Designing a minibinder against a RiboL-PSP-HEPN protein

The target is a RiboL-PSP-HEPN domain-containing protein from Rhodobacterales.

Target sequence: MSEFENYSNELLQSSKEFLLQAKNSKSQVEEQRLFRASLTHAFFFLESQLNYIASHFENSVEFSTIEKSLLRERDIALEKGRFVITERQKYYNLEDRIEFLLARFAENLQKSKGDWFSNLKTSIAVRNRLVHPKNAHKITHADVERAILAALGCLSALYHAIFGKPFPPSALGLHLGPETQ

Starting binder: MSLDEIIRAALERLAEYFPDELVEEARRVMEAQGSPEEIIAEGKRRVKEAQQTKGQTHLIFLFGKMVRYVEAAAQ

Predicted starting complex, target first:
């Protein structure tokens, strides 16, 4: 039942563990591998949580078909005179998906976009540079910390907007949580 | 685990994510049932109902998590 919740927690835990391991690395090559793994897992965590939130709207009348397409990242087709969600993947901008949810649920969109928002934009730019074949930029410890904390800040803002309480894992910041048993 | 123990465990988990008013609503729903299986069925029914009502997304999450936490506690 809670497969997404457990999986998401494991991604966050792994991201933090890779960052901690990088502190003890013996070479820049090993350190960079661990930073990349940590950064990548922070984004896997964030996107898994967004998909988890979006899955709750699959059959909900709260959102139109176009809005569900953005939330679920699934394309729209015209079938028998009606627009329907298909199984074809359609990728949307991560910032747009987050901002859409905040605009819908937060009392004040601008206020909900604290320091985490600009930090998240910076972190997305760092992630995008990893996939450029021409320029493999070195990742710093601060880049990875920023990404993890921005992801937690983002989810805390979303949870606060939807429920009135922050995202519970955000209270730990970069500290490891209890292991799954 | 007894039914009371399962309800308490689920409420503890729900309190991490939801304000007291919503946790209390889940408590009332669970305490009205006679078994973990009945709680799960009622939670799923309430999820479907909330999905068909605008402005009820918080209940979709509340009862969805309630069902998962009861399932986990009953194992």
């Amino acid at each position: 039942m809670s497969e997404f919740e457990n999986y998401s927690n494991e991604l966050l835990q792994s991201s933090k563990e890779f960052l901690l391991q990088a502190k003890n690395s013996k070479s820049q090559v090993e350190e960079q591998r661990l930073f990349r793994a940590s950064l990548t897992h922070a984004f896997f965590f964030l996107e898994s949580q967004l998909n988890y939130i979006a899955s709750h709207f699959e059959n909900s009348v709260e959102f139109s078909t176009i809005e569900k397409s953005l939330l679920r990242e699934r394309d729209i087709a015209l079938e028998k005179g009606r627009f329907v969600i298909t199984e074809r993947q359609k990728y949307y901008n991560l910032e747009d998906r987050i901002e859409f949810l905040l605009a819908r649920f937060a009392e004040n969109l601008q206020k909900s976009k604290g320091d985490w928002f600009s930090n998240l934009k910076t972190s997305i730019a760092v992630r995008n540079r990893l996939v450029h074949p021409k320029n493999a930029h070195k990742i710093t410890h601060a880049d990875v910390e920023r990404a993890i904390l921005a992801a937690l800040g983002c989810l805390s803002a979303l949870y606060h907007a939807i429920f009135g309480k922050p995202f519970p894992p955000s209270a730990l910041g970069l500290h490891l949580g209890p292991e799954t048993q | 685990m007894s039914l009371d123990e399962i309800i308490r465990a689920a409420l503890e988990r729900l309190a991490e994510y939801f304000p007291d008013e919503l946790v209390e609503e889940a408590r009332r729903v669970m305490e009205a049932q006679g078994s973990p299986e009945e709680i799960i069925a009622e939670g799923k029914r309430r999820v479907k109902e909330a999905q068909q009502t605008k402005g009820q997304t918080h209940l979709i999450f509340l009862f969805g998590k309630m069902v998962r936490y009861v399932e986990a506690a009953a194992q």

All structures and binding outcomes here are computed predictions, and none has been measured.

The first variant carries Arg68Glu, in helix 4 of the binder, where the arginine rests against the target's Met1 and Ser2. Predicted binding improves greatly over the starting design. The glutamate lies against target Tyr52 instead and hydrogen-bonds to it. A carboxylate is a good acceptor for a tyrosine hydroxyl, which probably contributes to the gain. This variant becomes the current lead.

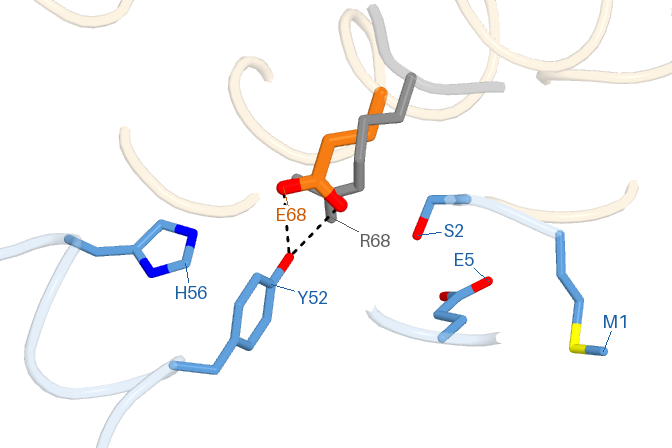
Arg68Glu near target Met1, Ser2 and Tyr52, with the old side chain gray, the new one orange and target residues blue. In every panel, a dashed line is a polar contact in that particular model; the description keeps to bonds found in a majority of the models.

Thr53Tyr changes a binder loop residue that only grazes target Val61 and Glu62. The resulting binder is predicted to be comparable to the current lead, and the mutation is not kept. The tyrosine merely brushes Val61, so its ring appears to add little. Binder Gln52 loses a hydrogen bond to the backbone of target Asn59, at no evident cost.

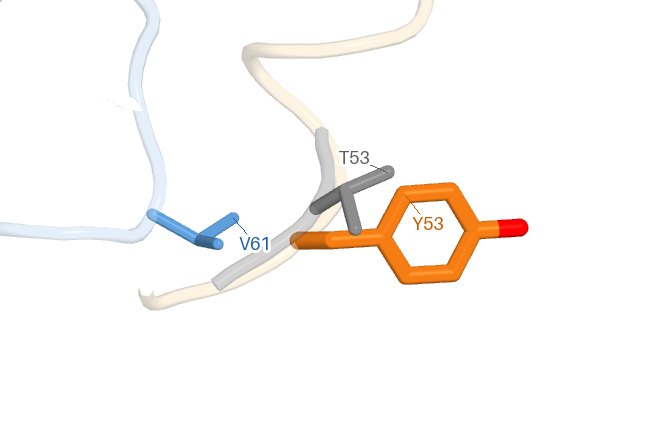
Thr53Tyr beside target Val61.

Tyr17Trp enlarges an aromatic residue in binder helix 1 that sits on target Tyr159 and Pro168. Against the current lead, the prediction is worse, so tyrosine stays. Tryptophan keeps those partners and also reaches target Phe167, so the contacts do not explain the decline.

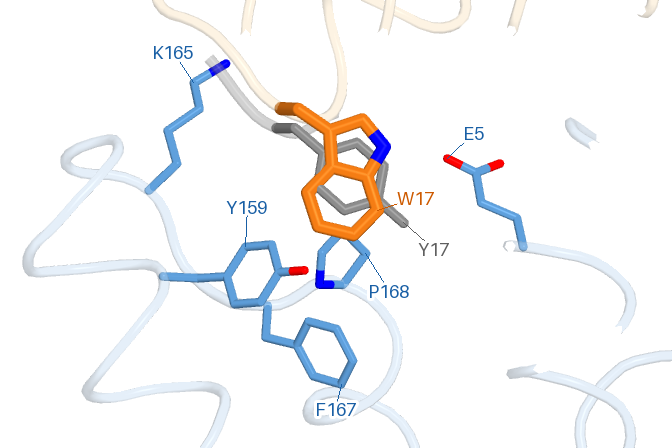
Tyr17Trp with target Tyr159, Phe167 and Pro168.

Glu68Lys reverses the charge of the binder residue bonded to target Tyr52. Modelled binding deteriorates sharply versus the current lead, and glutamate stays. Lysine leaves Tyr52 for target Ser2, much like the original arginine, and binder Gln51 loses a hydrogen bond to the backbone of target His56. Both positive side chains fare poorly, suggesting that position 68 favors an acceptor for Tyr52.

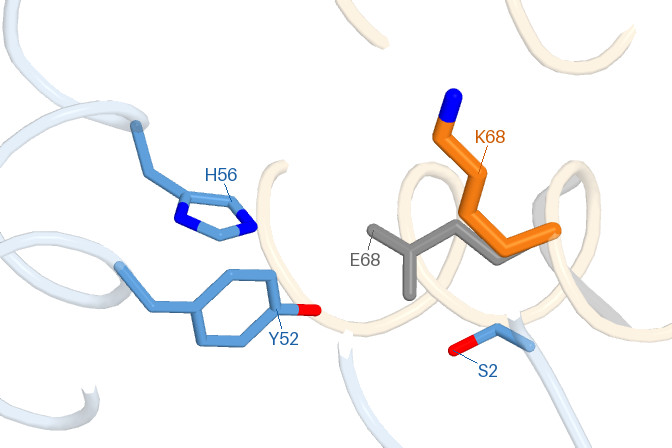
Glu68Lys with target Ser2, Tyr52 and His56.

The next variant combines Glu16Leu, Gln51Arg and Lys65Met. Binder Glu16, in helix 1, skims target Lys165 and Pro168. Gln51, in helix 3, touches target Asn59 and Ser60, hydrogen-bonds to the His56 backbone and pairs its own backbone with that of Val61. Lys65, in helix 4, forms a salt bridge with target Glu5 and a hydrogen bond with Tyr52. This binder is predicted to be stronger than the current lead and replaces it, carrying all three mutations forward.

Leu16 remains at the fringe. Arg51 keeps the Val61 pairing, lies against target Glu58 and Ser60, and hydrogen-bonds to the backbone of Ser55, His56 and Glu58. This is the end of a target helix, where exposed carbonyls suit arginine's donors. Met65 exchanges lysine's polar bonds for hydrophobic contact with target Phe163. Either change could help, but this variant cannot assign the credit.

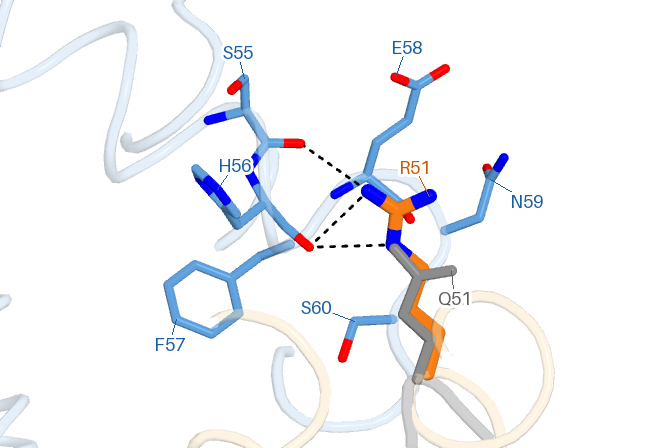
Gln51Arg along the target stretch from Ser55 to Ser60.

Phe61Tyr adds a hydroxyl to a ring in binder helix 4 that nestles among target Ile53, His56, Phe57, Ile162 and Phe163. Relative to the current lead, the computed result is far worse, and the mutation is dropped. Tyrosine keeps the same neighbors and even hydrogen-bonds to the Ile53 backbone. That bond probably fails to repay the cost of crowding a polar group into a largely hydrophobic pocket.

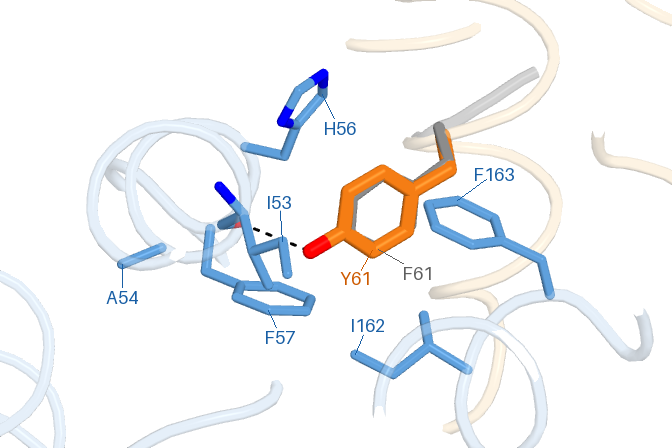
Phe61Tyr among target Ile53, His56, Phe57, Ile162 and Phe163.

Met65Glu places a charge where the binder's methionine touches target Phe163. Predicted binding falls steeply versus the current lead, so methionine stays. Glu65 hydrogen-bonds to target Tyr52 and His56 but leaves Phe163. Meanwhile, binder Glu68 loses Tyr52, and binder Tyr69 loses its bond to target Glu5. The two binder glutamates, about a helical turn apart, may repel each other and compete for the same tyrosine.

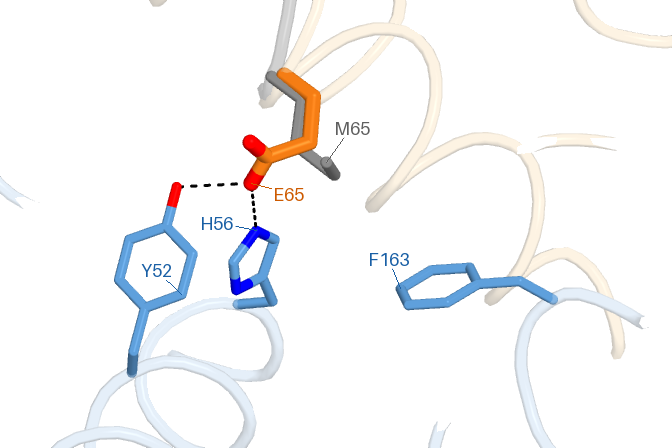
Met65Glu with target Tyr52, His56 and Phe163.

Arg51Asn shortens the binder side chain that reaches the backbone of target Ser55, His56 and Glu58. This variant is expected to bind about as well as the current lead, which retains arginine. Asparagine gives up those bonds but touches target Asn59 and Ser60 and preserves the backbone pairing with Val61. Arginine's additional bonds therefore seem dispensable.

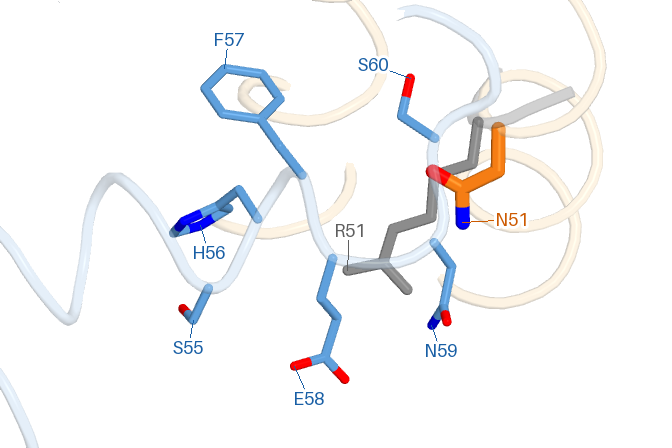
Arg51Asn with target Ser55, His56, Glu58, Asn59 and Ser60.

Tyr69Lys replaces a residue in binder helix 4 that lies against target Ser2 and Glu5 and hydrogen-bonds to the latter. Compared with the current lead, it is predicted to be worse and is set aside. Lysine forms a salt bridge with Glu5, and binder Tyr17 gains a backbone pairing with target Lys165, but the ring's packing at position 69 is gone. An ion pair competing with water may be a poor substitute.

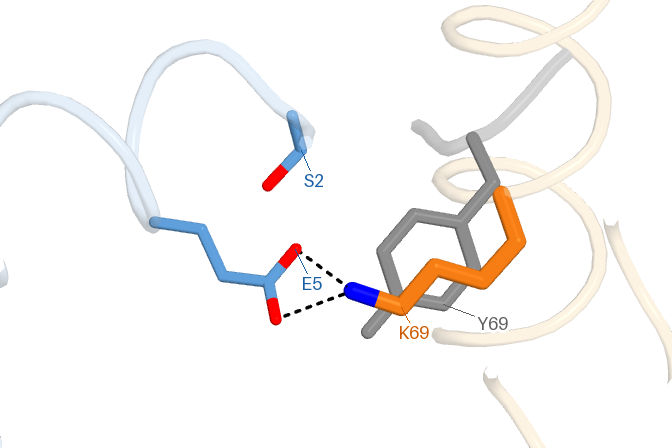
Tyr69Lys beside target Ser2 and Glu5.

Phe61Pro removes the binder ring surrounded by target Ile53, His56, Phe57, Ile162 and Phe163. Computed binding improves over the current lead, and this variant takes its place. Proline touches only His56, Phe57 and Phe163. Elsewhere, binder Met65 gains target His56, binder Tyr17 pairs backbones with target Lys165, and binder Lys54 shifts from target Val61 to Glu62. Proline often disrupts helices, but here its compact, nonpolar ring may let the surrounding interface settle more favorably.

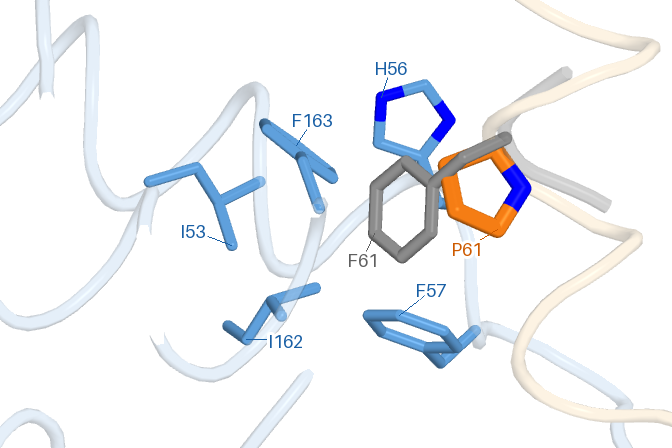
Phe61Pro with target Ile53, His56, Phe57, Ile162 and Phe163.

Gly55Tyr adds a side chain to a binder loop residue whose backbone hydrogen-bonds to target Glu62. The binder with this mutation is a predicted match for the current lead, so glycine stays. The backbone bond survives and the ring finds no partner, which may explain the indifference. Nearby, binder Thr57 trades contact with target Phe105 for Glu62.

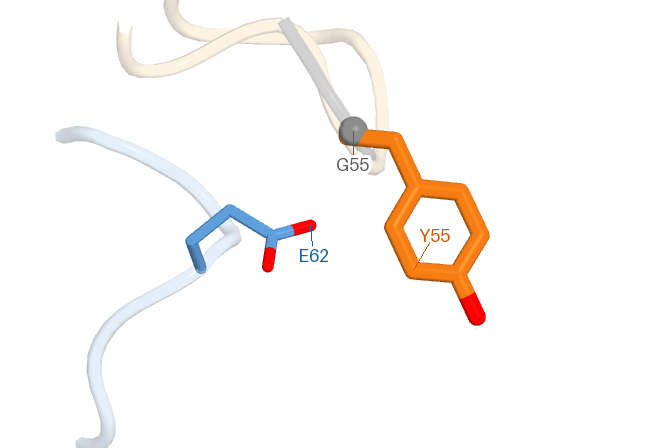
Gly55Tyr beside target Glu62.

Arg51Leu puts a hydrocarbon in place of the binder arginine that touches target Ser60 and bonds to the backbone around it. Against the current lead, the prediction is far worse, and the mutation is discarded. The variant cannot be placed reliably on the target, so its contacts are unknown. Since glutamine, arginine and asparagine are all accommodated, this site plausibly needs a polar side chain.

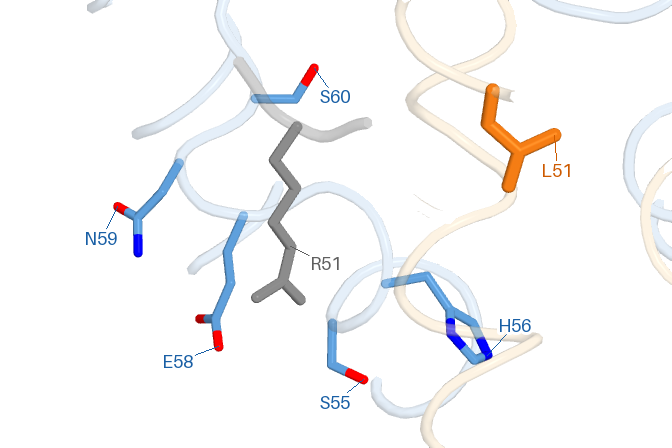
Arg51Leu, superimposed on the current lead's pose, with target Ser55, His56, Glu58 and Ser60.

Arg13Lys, Ala15Gln and Met65Tyr come together. In binder helix 1, Arg13 touches target Met1 and forms a salt bridge with Glu5, while the Ala15 backbone bonds to target Lys165. Binder Met65 rests on target His56 and Phe163. Predicted binding deteriorates greatly versus the current lead, and none of the mutations is kept.

Lys13 loses the salt bridge and scarcely reaches Met1, Gln15 keeps the backbone bond, and Tyr65 adds contact with target Tyr52. Binder Arg51 also loses its bond to target Glu58. The missing salt bridge or the extra bulk at position 65 could be responsible, but their effects cannot be separated.

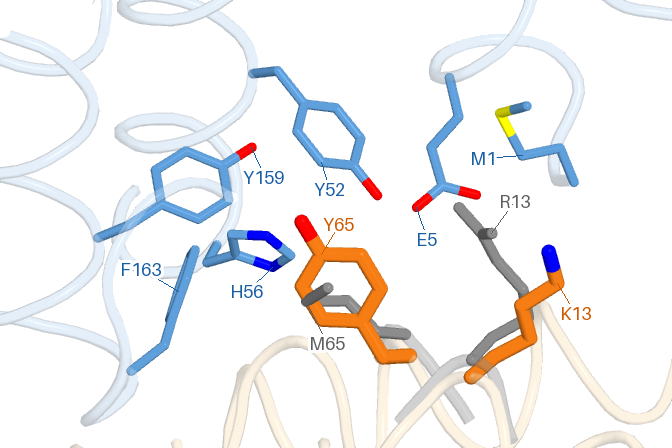
Met65Tyr and Arg13Lys with target Met1, Glu5, Tyr52, His56 and Phe163.

Another variant joins Tyr17Ile, Lys54Arg and Tyr69Gln. Both binder tyrosines hydrogen-bond to target Glu5, with Tyr17 also resting on target Tyr159 and Pro168, and Tyr69 on target Ser2. The binder's loop residue Lys54 touches target Glu62. This binder is modelled as comparable to the current lead and is not carried forward.

Ile17 loses the Glu5 bond but keeps the packing, Gln69 still bonds to Glu5, and Arg54 adds a hydrogen bond to the backbone of target Val61. Each replacement may preserve enough of the old role, or gains and losses may cancel.

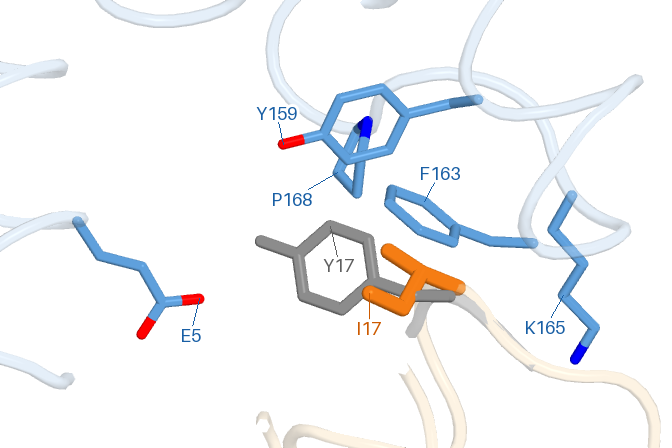
Tyr17Ile with target Glu5, Tyr159, Lys165 and Pro168.

Gln33Met and Gln75Arg, in binder loops, are combined with His58Pro in helix 4. None of the original residues touches the target consistently. Set against the current lead, the computed result is about equivalent, and the lead is unchanged. The new residues make no lasting contact either, the likely reason for the small effect, although binder Met65 loses touch with target Phe163.

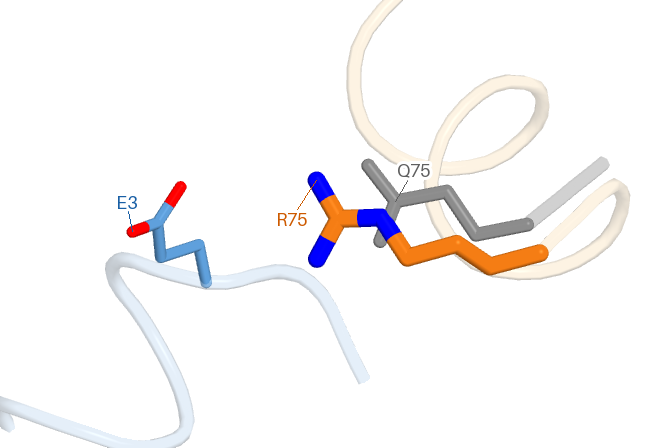
Gln75Arg with target Glu3.

Tyr17Leu alters only the binder residue that bonds to target Glu5, sits on Tyr159 and Pro168, and pairs backbones with Lys165. Predicted binding holds steady versus the current lead, which keeps tyrosine. Leucine retains all of these except the Glu5 bond, and binder Met65 gains contact with target Tyr52. Moderate hydrophobic bulk thus seems sufficient at position 17.

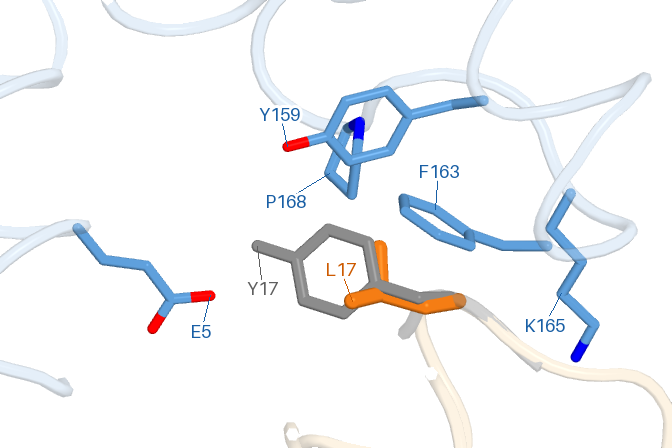
Tyr17Leu with target Glu5, Tyr159, Lys165 and Pro168.

Glu68Ile substitutes a nonpolar side chain for the binder glutamate bonded to target Tyr52. This binder is predicted to be weaker than the current lead, so glutamate stays. Isoleucine only grazes target Ser2 and Tyr52, and binder Tyr69 loses contact with Ser2. As with arginine and lysine here, the missing Tyr52 bond is a likely cause.

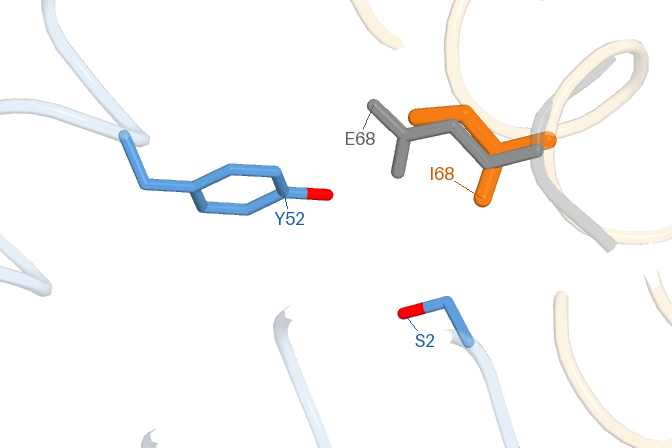
Glu68Ile with target Ser2 and Tyr52.

The best design overall carries Glu16Leu, Gln51Arg, Phe61Pro, Lys65Met and Arg68Glu. It is predicted to bind far better than the starting design, and its interface is modelled with confidence.

Final binder: MSLDEIIRAALERLALYFPDELVEEARRVMEAQGSPEEIIAEGKRRVKEARQTKGQTHLIPLFGMMVEYVEAAAQ

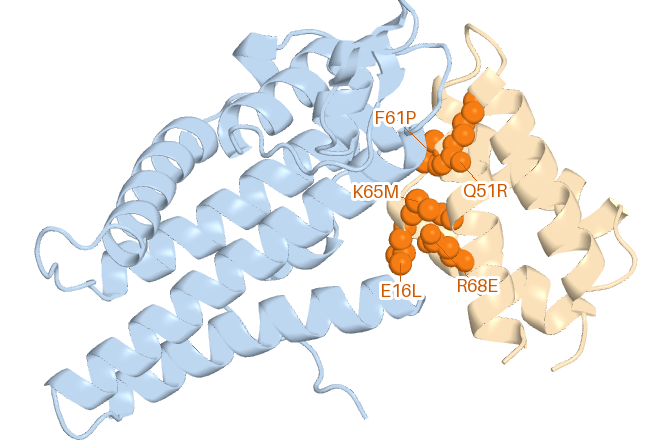
The final complex, with the target pale blue, the binder pale orange and side chains that differ from the start as orange spheres.

The predictions favor a binder whose helix 4 covers the target's Tyr52, His56, Phe57 and Phe163. Binder position 61 does best with compact, nonpolar proline, ahead of phenylalanine and far ahead of tyrosine. Position 68 favors glutamate, which can accept a hydrogen bond from target Tyr52. Methionine suits position 65, although its advantage over lysine is never isolated, and position 69 appears to prefer a neutral hydrogen-bond donor for target Glu5.

On either side of this patch, the predictions favor a polar residue at binder position 51 and a moderately sized hydrophobic one at 17, along with backbone bonds to target Val61, Glu62 and Lys165. The salt bridge from binder Arg13 may also be worth preserving. The predictions argue against tryptophan at 17, leucine at 51, tyrosine at 61, glutamate at 65, isoleucine or a positive charge at 68, and lysine at 69.